# Exploring a nanobody interface with acylphosphatase

The target is acylphosphatase from Acidobacteriota: MCYHAALKPIARRYFVRGVVQGVGFRYYVQRHASELGIRGYTRNLEDGRVEVYATGSPRAMAELEGLLAKGPMRSSVRGVEAVEAALVEYKSFRIER

The starting nanobody, numbered sequentially rather than by an antibody scheme: DVQLVESGGGLVQPGGSLRLSCAASGRDFRISRSGWFRQAPGKEREFVVAIYGDGSTFDAVSLEGRFTISRDNAKNTVYLQINSLRPEDTAVYYCASLIIYGSGPGGERTFRLYWGQGTLVTVSS

Here is the predicted structure of the unmutated complex.
């Protein structure tokens, strides 16, 4: 059994670099995050990166990170960076501007 | 400036076991979490197992506990023990590590995700 007292949700902001805007990246993230029960948002940044704020179980977050590293078919991910973030309540996972 | 190199893949028979290794090298790095993923032909990359700094582990429920992660901190090496191998375990296995690179103004840790090139495991009779 993988569960014990340390399984509270974690929160991170991810920054994805590469050919990641205009290729369906945000919809790809929204779909997978929703399937994983991850809450938060994704948006395009002015510098060409995609930001992903995510909260979820440690297992779900690890799965999300693998999906971010791969990206959708038309993308080319060159790197993923993350920052610890405060837990902010979201009802779902949404695309923001 | 951090490299992850997997090794130990190969051809094994169904029911067999295999141990994969992932050595991390570089300068001025600390590992927050290490883990294993795999990708079979025509499928999406999937999570296998991870180990965190406190030693706690999490695995994919569908793998029925056949995959065990362990760590040797002195060698910066993580191991994946795969038992009771089945043909559907055939995949490229990737090591992934979340590396601490600093902290922000509020003390929040910053990370970079590194991946190895993968090691092929083939399970066939």

Every structure and every effect on binding here comes from a computer prediction of the interface, not from a measurement.

## 1. R109P

Problem: In the binder's CDR3 loop, R109 rests against target E84, forming a salt bridge and backbone hydrogen bonds with it. What does proline do here?

Solution: The variant is predicted to bind far more weakly, and no reliable bound arrangement emerges. Proline lacks an amide hydrogen and restricts the backbone, so it probably disrupts the pairing with E84.

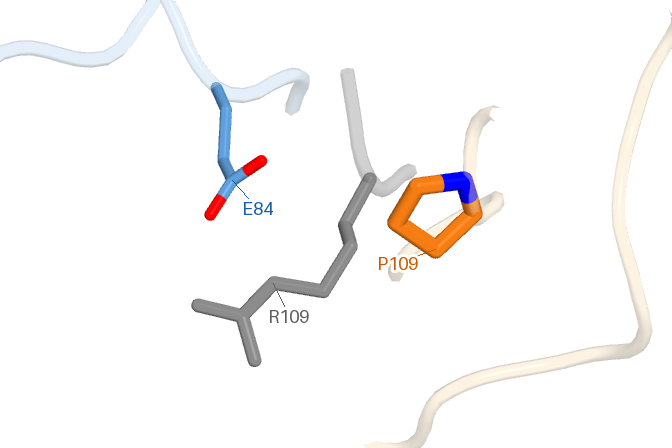
R109P overlaid on the parent's pose near target E84, with the old side chain gray, the new one orange and target residues blue. The close-ups each come from a single predicted structure, whose polar contacts are dashed; the text goes by what most predictions agree on, which may be fewer bonds.

## 2. F111V

Problem: Binder F111, also in CDR3, pairs its backbone with target A82 and lies against A82 and E84. Can valine take its place?

Solution: The modelled interface deteriorates sharply, leaving the binder's placement uncertain. Valine may be too short to cover the stretch of target strand beneath the ring.

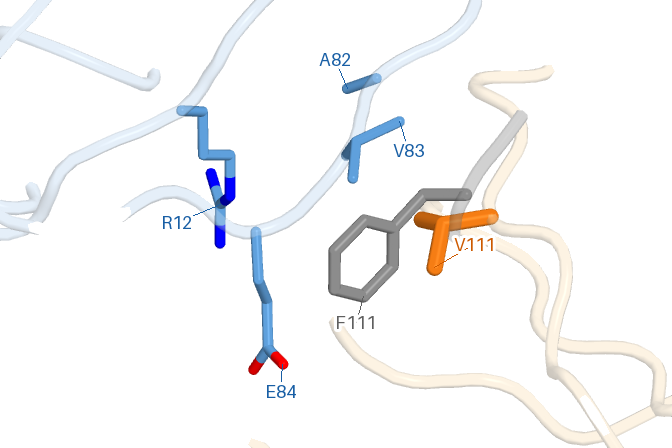
F111V on the parent's pose, with target R12, A82, V83 and E84.

## 3. L113F

Problem: CDR3 residue L113 nestles between target E65, on a helix, and V80, on a strand, sharing a backbone hydrogen bond with the latter. How does phenylalanine fare?

Solution: This is expected to be a much weaker binder, with no convincing docked structure. The ring is plausibly too bulky for the space between helix and strand.

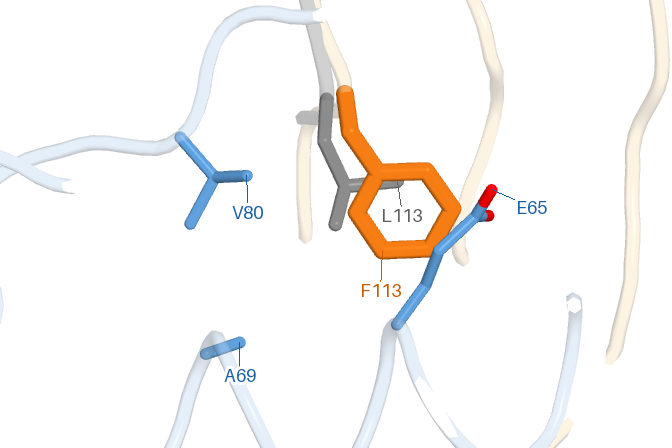
L113F on the parent's pose, with target E65, A69 and V80.

## 4. R109K

Problem: Binder R109 holds target E84 through backbone bonds, packing and a salt bridge. What happens with lysine, the other positive side chain?

Solution: The variant is predicted to bind more tightly and becomes the parent. K109 keeps the backbone bonds and packing but loses the salt bridge. That suggests backbone pairing matters more here than the charge pair, although the contacts do not explain the gain.

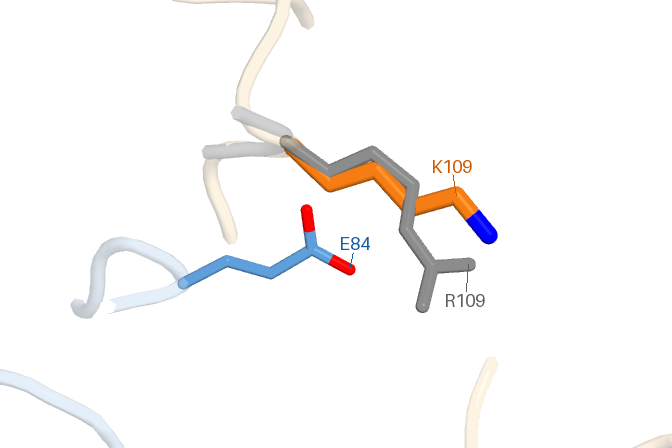
R109K beside target E84.

## 5. Y52S

Problem: In the binder's CDR2, Y52 leans on target P58 and hydrogen-bonds to its backbone. What follows from shrinking it to serine?

Solution: The modelled interface improves, and Y52S is carried forward. S52 has no lasting contact with the target. Perhaps removing the large ring lets the surrounding surface settle more comfortably.

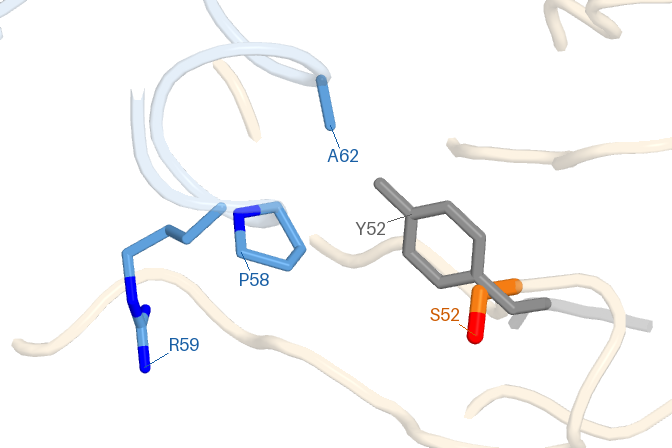
Y52S with target P58, R59 and A62.

## 6. F58L+T110R

Problem: Binder F58, in CDR2, sits against target P58 and R59, while T110 in CDR3 meets target V83. How do leucine and arginine work together?

Solution: The pair is expected to give a stronger binder, and both changes join the parent. Binder L58 still touches target P58, while R110 only grazes target A82 and V83. Extra positive charge may suit the acidic target strand, but neither change can be credited alone.

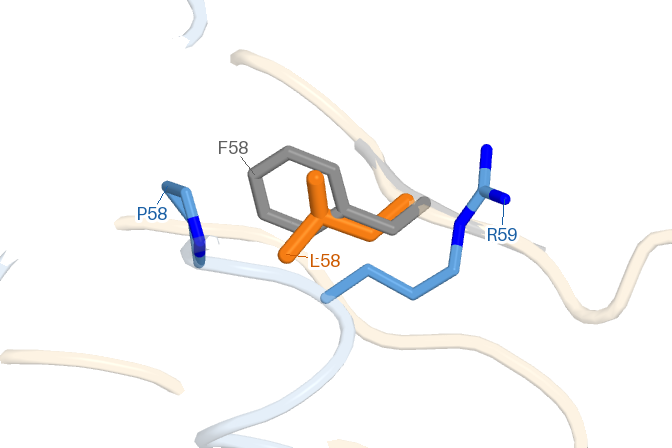
F58L with target P58 and R59.

## 7. Y101N+R112F

Problem: Within CDR3, Y101 brushes target E81, and R112 lies against it and forms a salt bridge. What do asparagine and phenylalanine bring?

Solution: This variant is predicted to bind more weakly, so the parent stays. N101 has no persistent target contact, and F112 touches E81 without pairing with its charge. Binder R110 picks up a salt bridge to E81, possibly an incomplete substitute, though either change could cause the decline.

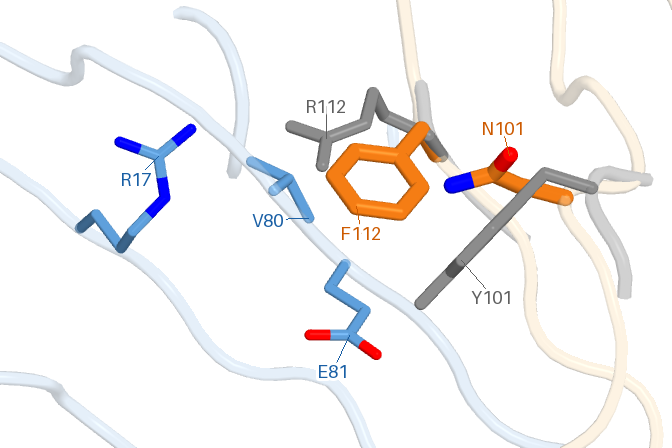
Y101N+R112F with target R17, V80 and E81.

## 8. E108Q

Problem: CDR3 residue E108 lies against target V83 and E84. Does swapping its acid for a neutral amide matter?

Solution: Predicted binding is about the same, and the change is not kept. Q108 only skims E84. Any relief of charge repulsion may be offset by looser packing.

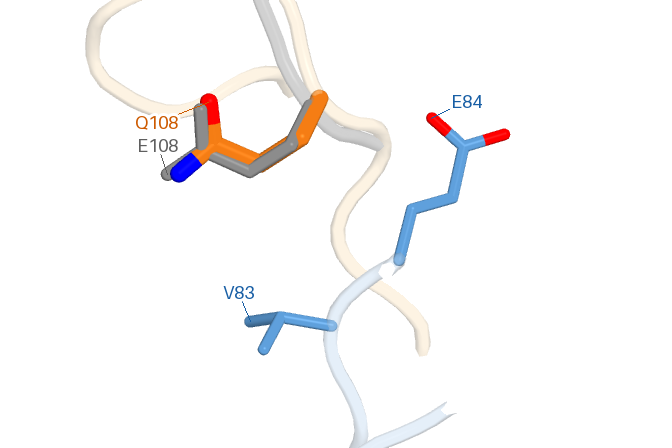
E108Q with target V83 and E84.

## 9. R33L+F111R

Problem: Binder R33, in CDR1, touches target A62 and forms a salt bridge with E65, close to the target's likewise positive R12. Binder F111 covers target A82 and E84. What if they become leucine and arginine, respectively?

Solution: The result is expected to be a far weaker binder, and it finds no dependable position on the target. Losing the F111 ring is a reasonable suspect given F111V, but R33L may contribute.

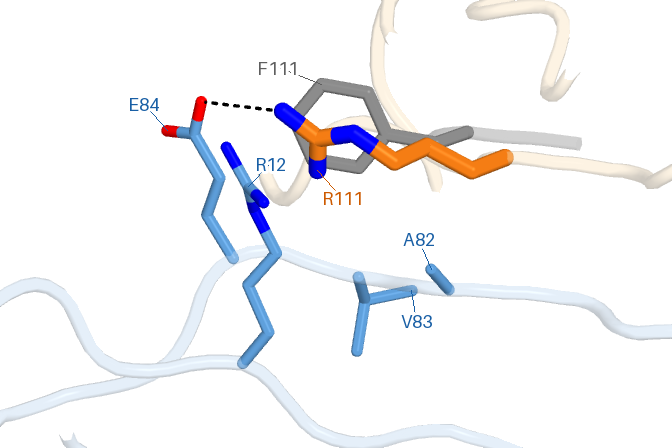
F111R with target R12, A82, V83 and E84.

## 10. R110I

Problem: Binder R110 makes only glancing contact with target A82 and V83. How does hydrophobic isoleucine compare?

Solution: The modelled interface is neither better nor worse, and arginine stays. I110 settles against V83, much as the original threonine does, so this packing seems to offer little net advantage.

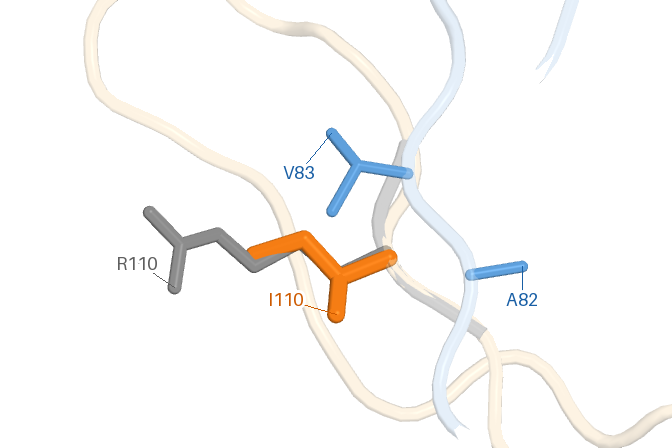
R110I with target A82 and V83.

## 11. L98F

Problem: Near the start of CDR3, binder L98 rests on target E65. What is the effect of phenylalanine?

Solution: The variant is predicted to bind much more weakly. F98 still touches E65, but other contacts shift. Binder R33 leaves target A62, and in the binder's framework, E44 loses its salt bridge to target R31 and R45 leaves target K70. Instead, binder F37 meets A62, and E44 meets target H32 and L67. The larger ring may tilt the whole nanobody.

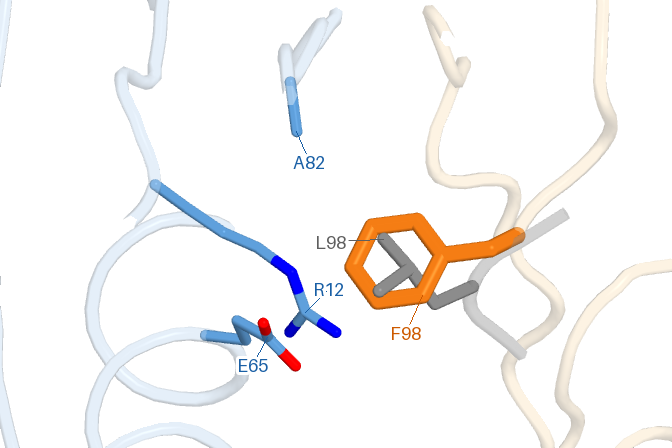
L98F with target R12, E65 and A82.

## 12. R33S

Problem: Binder R33 touches target A62 and sits between the attraction of target E65 and the repulsion of target R12. What does a small, neutral serine do?

Solution: Expected binding is essentially unchanged, and the parent keeps R33. S33 makes no stable target contact, while binder R110 gains packing against target V83. The lost attraction and the relieved repulsion may roughly cancel.

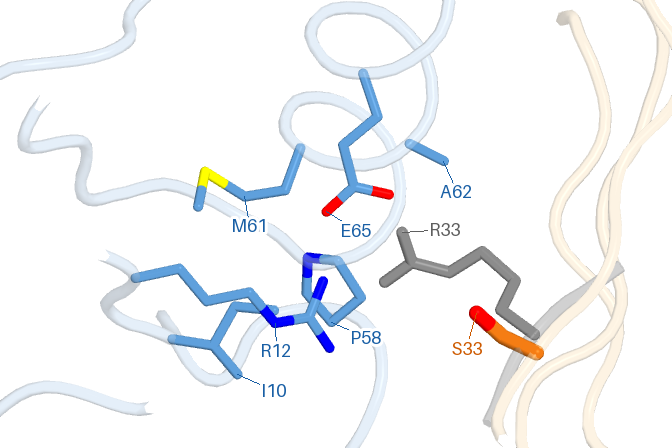
R33S with target I10, R12, P58, M61, A62 and E65.

## 13. L113W

Problem: Binder L113 fits against target E65 and V80, pairing its backbone with V80. How does tryptophan behave there?

Solution: The modelled interface deteriorates severely, with no trustworthy binding geometry. Together with L113F, this suggests a space that accommodates leucine but not a bulky aromatic ring.

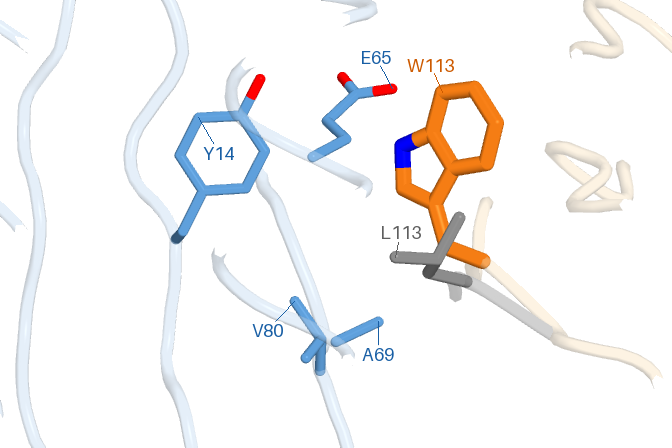
L113W on the parent's pose, with target Y14, E65, A69 and V80.

## 14. L98P+F111M

Problem: Binder L98 contacts target E65, and F111 spans target A82 and E84. What comes of introducing proline and methionine?

Solution: A much weaker binder is expected. P98 loses hold of the target, while M111 keeps its backbone bond and packing with A82 but not the E84 contact. As with L98F, binder R33, E44 and R45 lose their links to target A62, R31 and K70. Binder V61 now meets target R59, and binder Y101 touches and hydrogen-bonds to target E81. The shared losses hint that L98 helps orient the nanobody, though these changes cannot be separated.

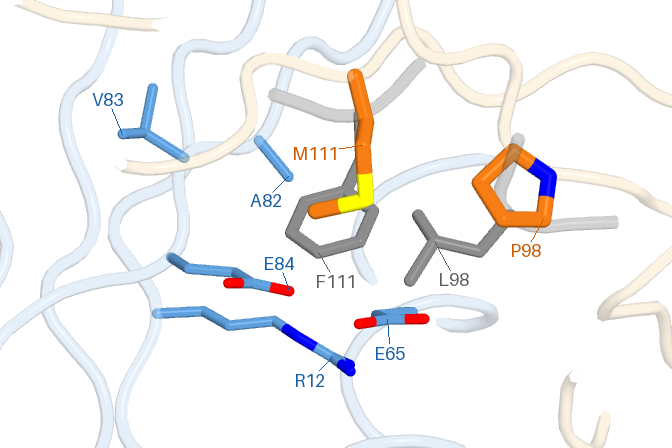
L98P+F111M with target R12, E65, A82, V83 and E84.

## 15. F111I

Problem: Binder F111 lies over target A82 and E84 and bonds to the A82 backbone. Does isoleucine, a little larger than valine, suit this spot?

Solution: The variant is predicted to bind far more weakly, and its docking is unresolved. Hydrophobicity alone appears insufficient, so the reach and flat shape of phenylalanine probably matter.

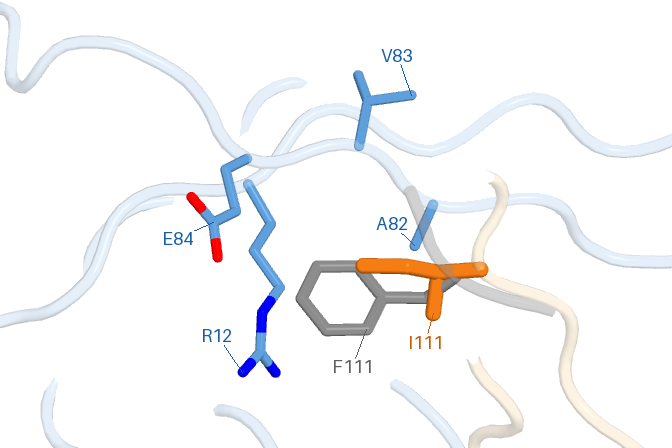
F111I on the parent's pose, with target R12, A82, V83 and E84.

## 16. G55P

Problem: Binder G55, in CDR2, has no regular contact with the target. Does proline here affect the interface?

Solution: The modelled interface deteriorates, and glycine stays. P55 also makes no lasting contact, yet binder R33 loses its salt bridge to target E65 and binder L58 leaves target P58, while binder V61 reaches target R59. Proline probably reshapes the loop and displaces its neighbours.

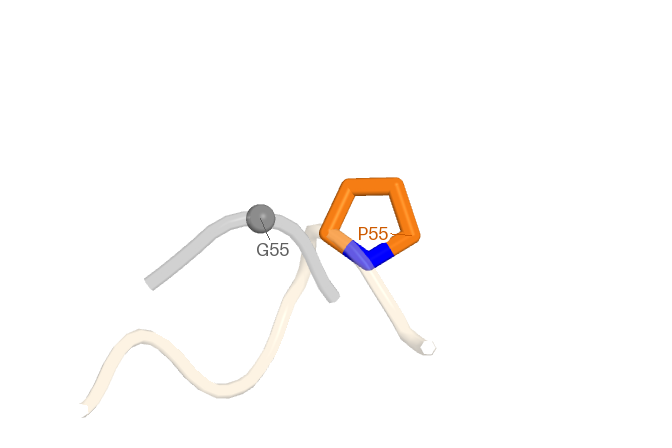
G55P, with no target residue close enough to draw.

## The final design

The best design carries Y52S+F58L+R109K+T110R and is predicted, with a confidently modelled interface, to bind far more tightly than the starting nanobody.

Its sequence is: DVQLVESGGGLVQPGGSLRLSCAASGRDFRISRSGWFRQAPGKEREFVVAISGDGSTLDAVSLEGRFTISRDNAKNTVYLQINSLRPEDTAVYYCASLIIYGSGPGGEKRFRLYWGQGTLVTVSS

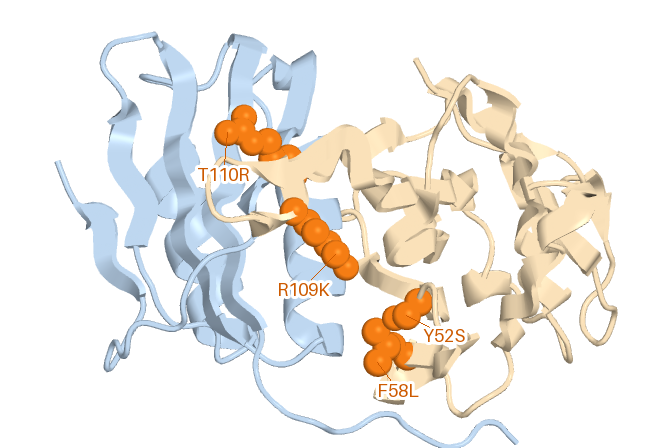
The final complex, with the target pale blue, the binder pale orange and side chains that differ from the start as orange spheres.

## What this target wants from a binder

The predictions favor a CDR3 that runs alongside the target's strand, with binder positions 109, 111 and 113 pairing backbone to backbone with target E84, A82 and V80. They prefer lysine at 109, phenylalanine at 111 and leucine at 113, with another leucine at 98 against target E65. Arginine at 112 complements target E81, although the evidence comes from a combined change.

Against the target's helices, the favored binder has the smaller CDR2 residues S52 and L58, the latter tested only alongside T110R. Its framework residues F37, E44, R45, F47 and W115 also contact the helices, but their preferences are untested. Binder positions 33, 108 and 110 look more forgiving, accepting serine, glutamine and isoleucine, respectively.

The predictions argue against proline at binder positions 55 and 109, bulky aromatics at 98 and 113, and valine or isoleucine at 111. Overall, they appear to reward intact backbone pairing and well-sized hydrophobic side chains more consistently than individual salt bridges.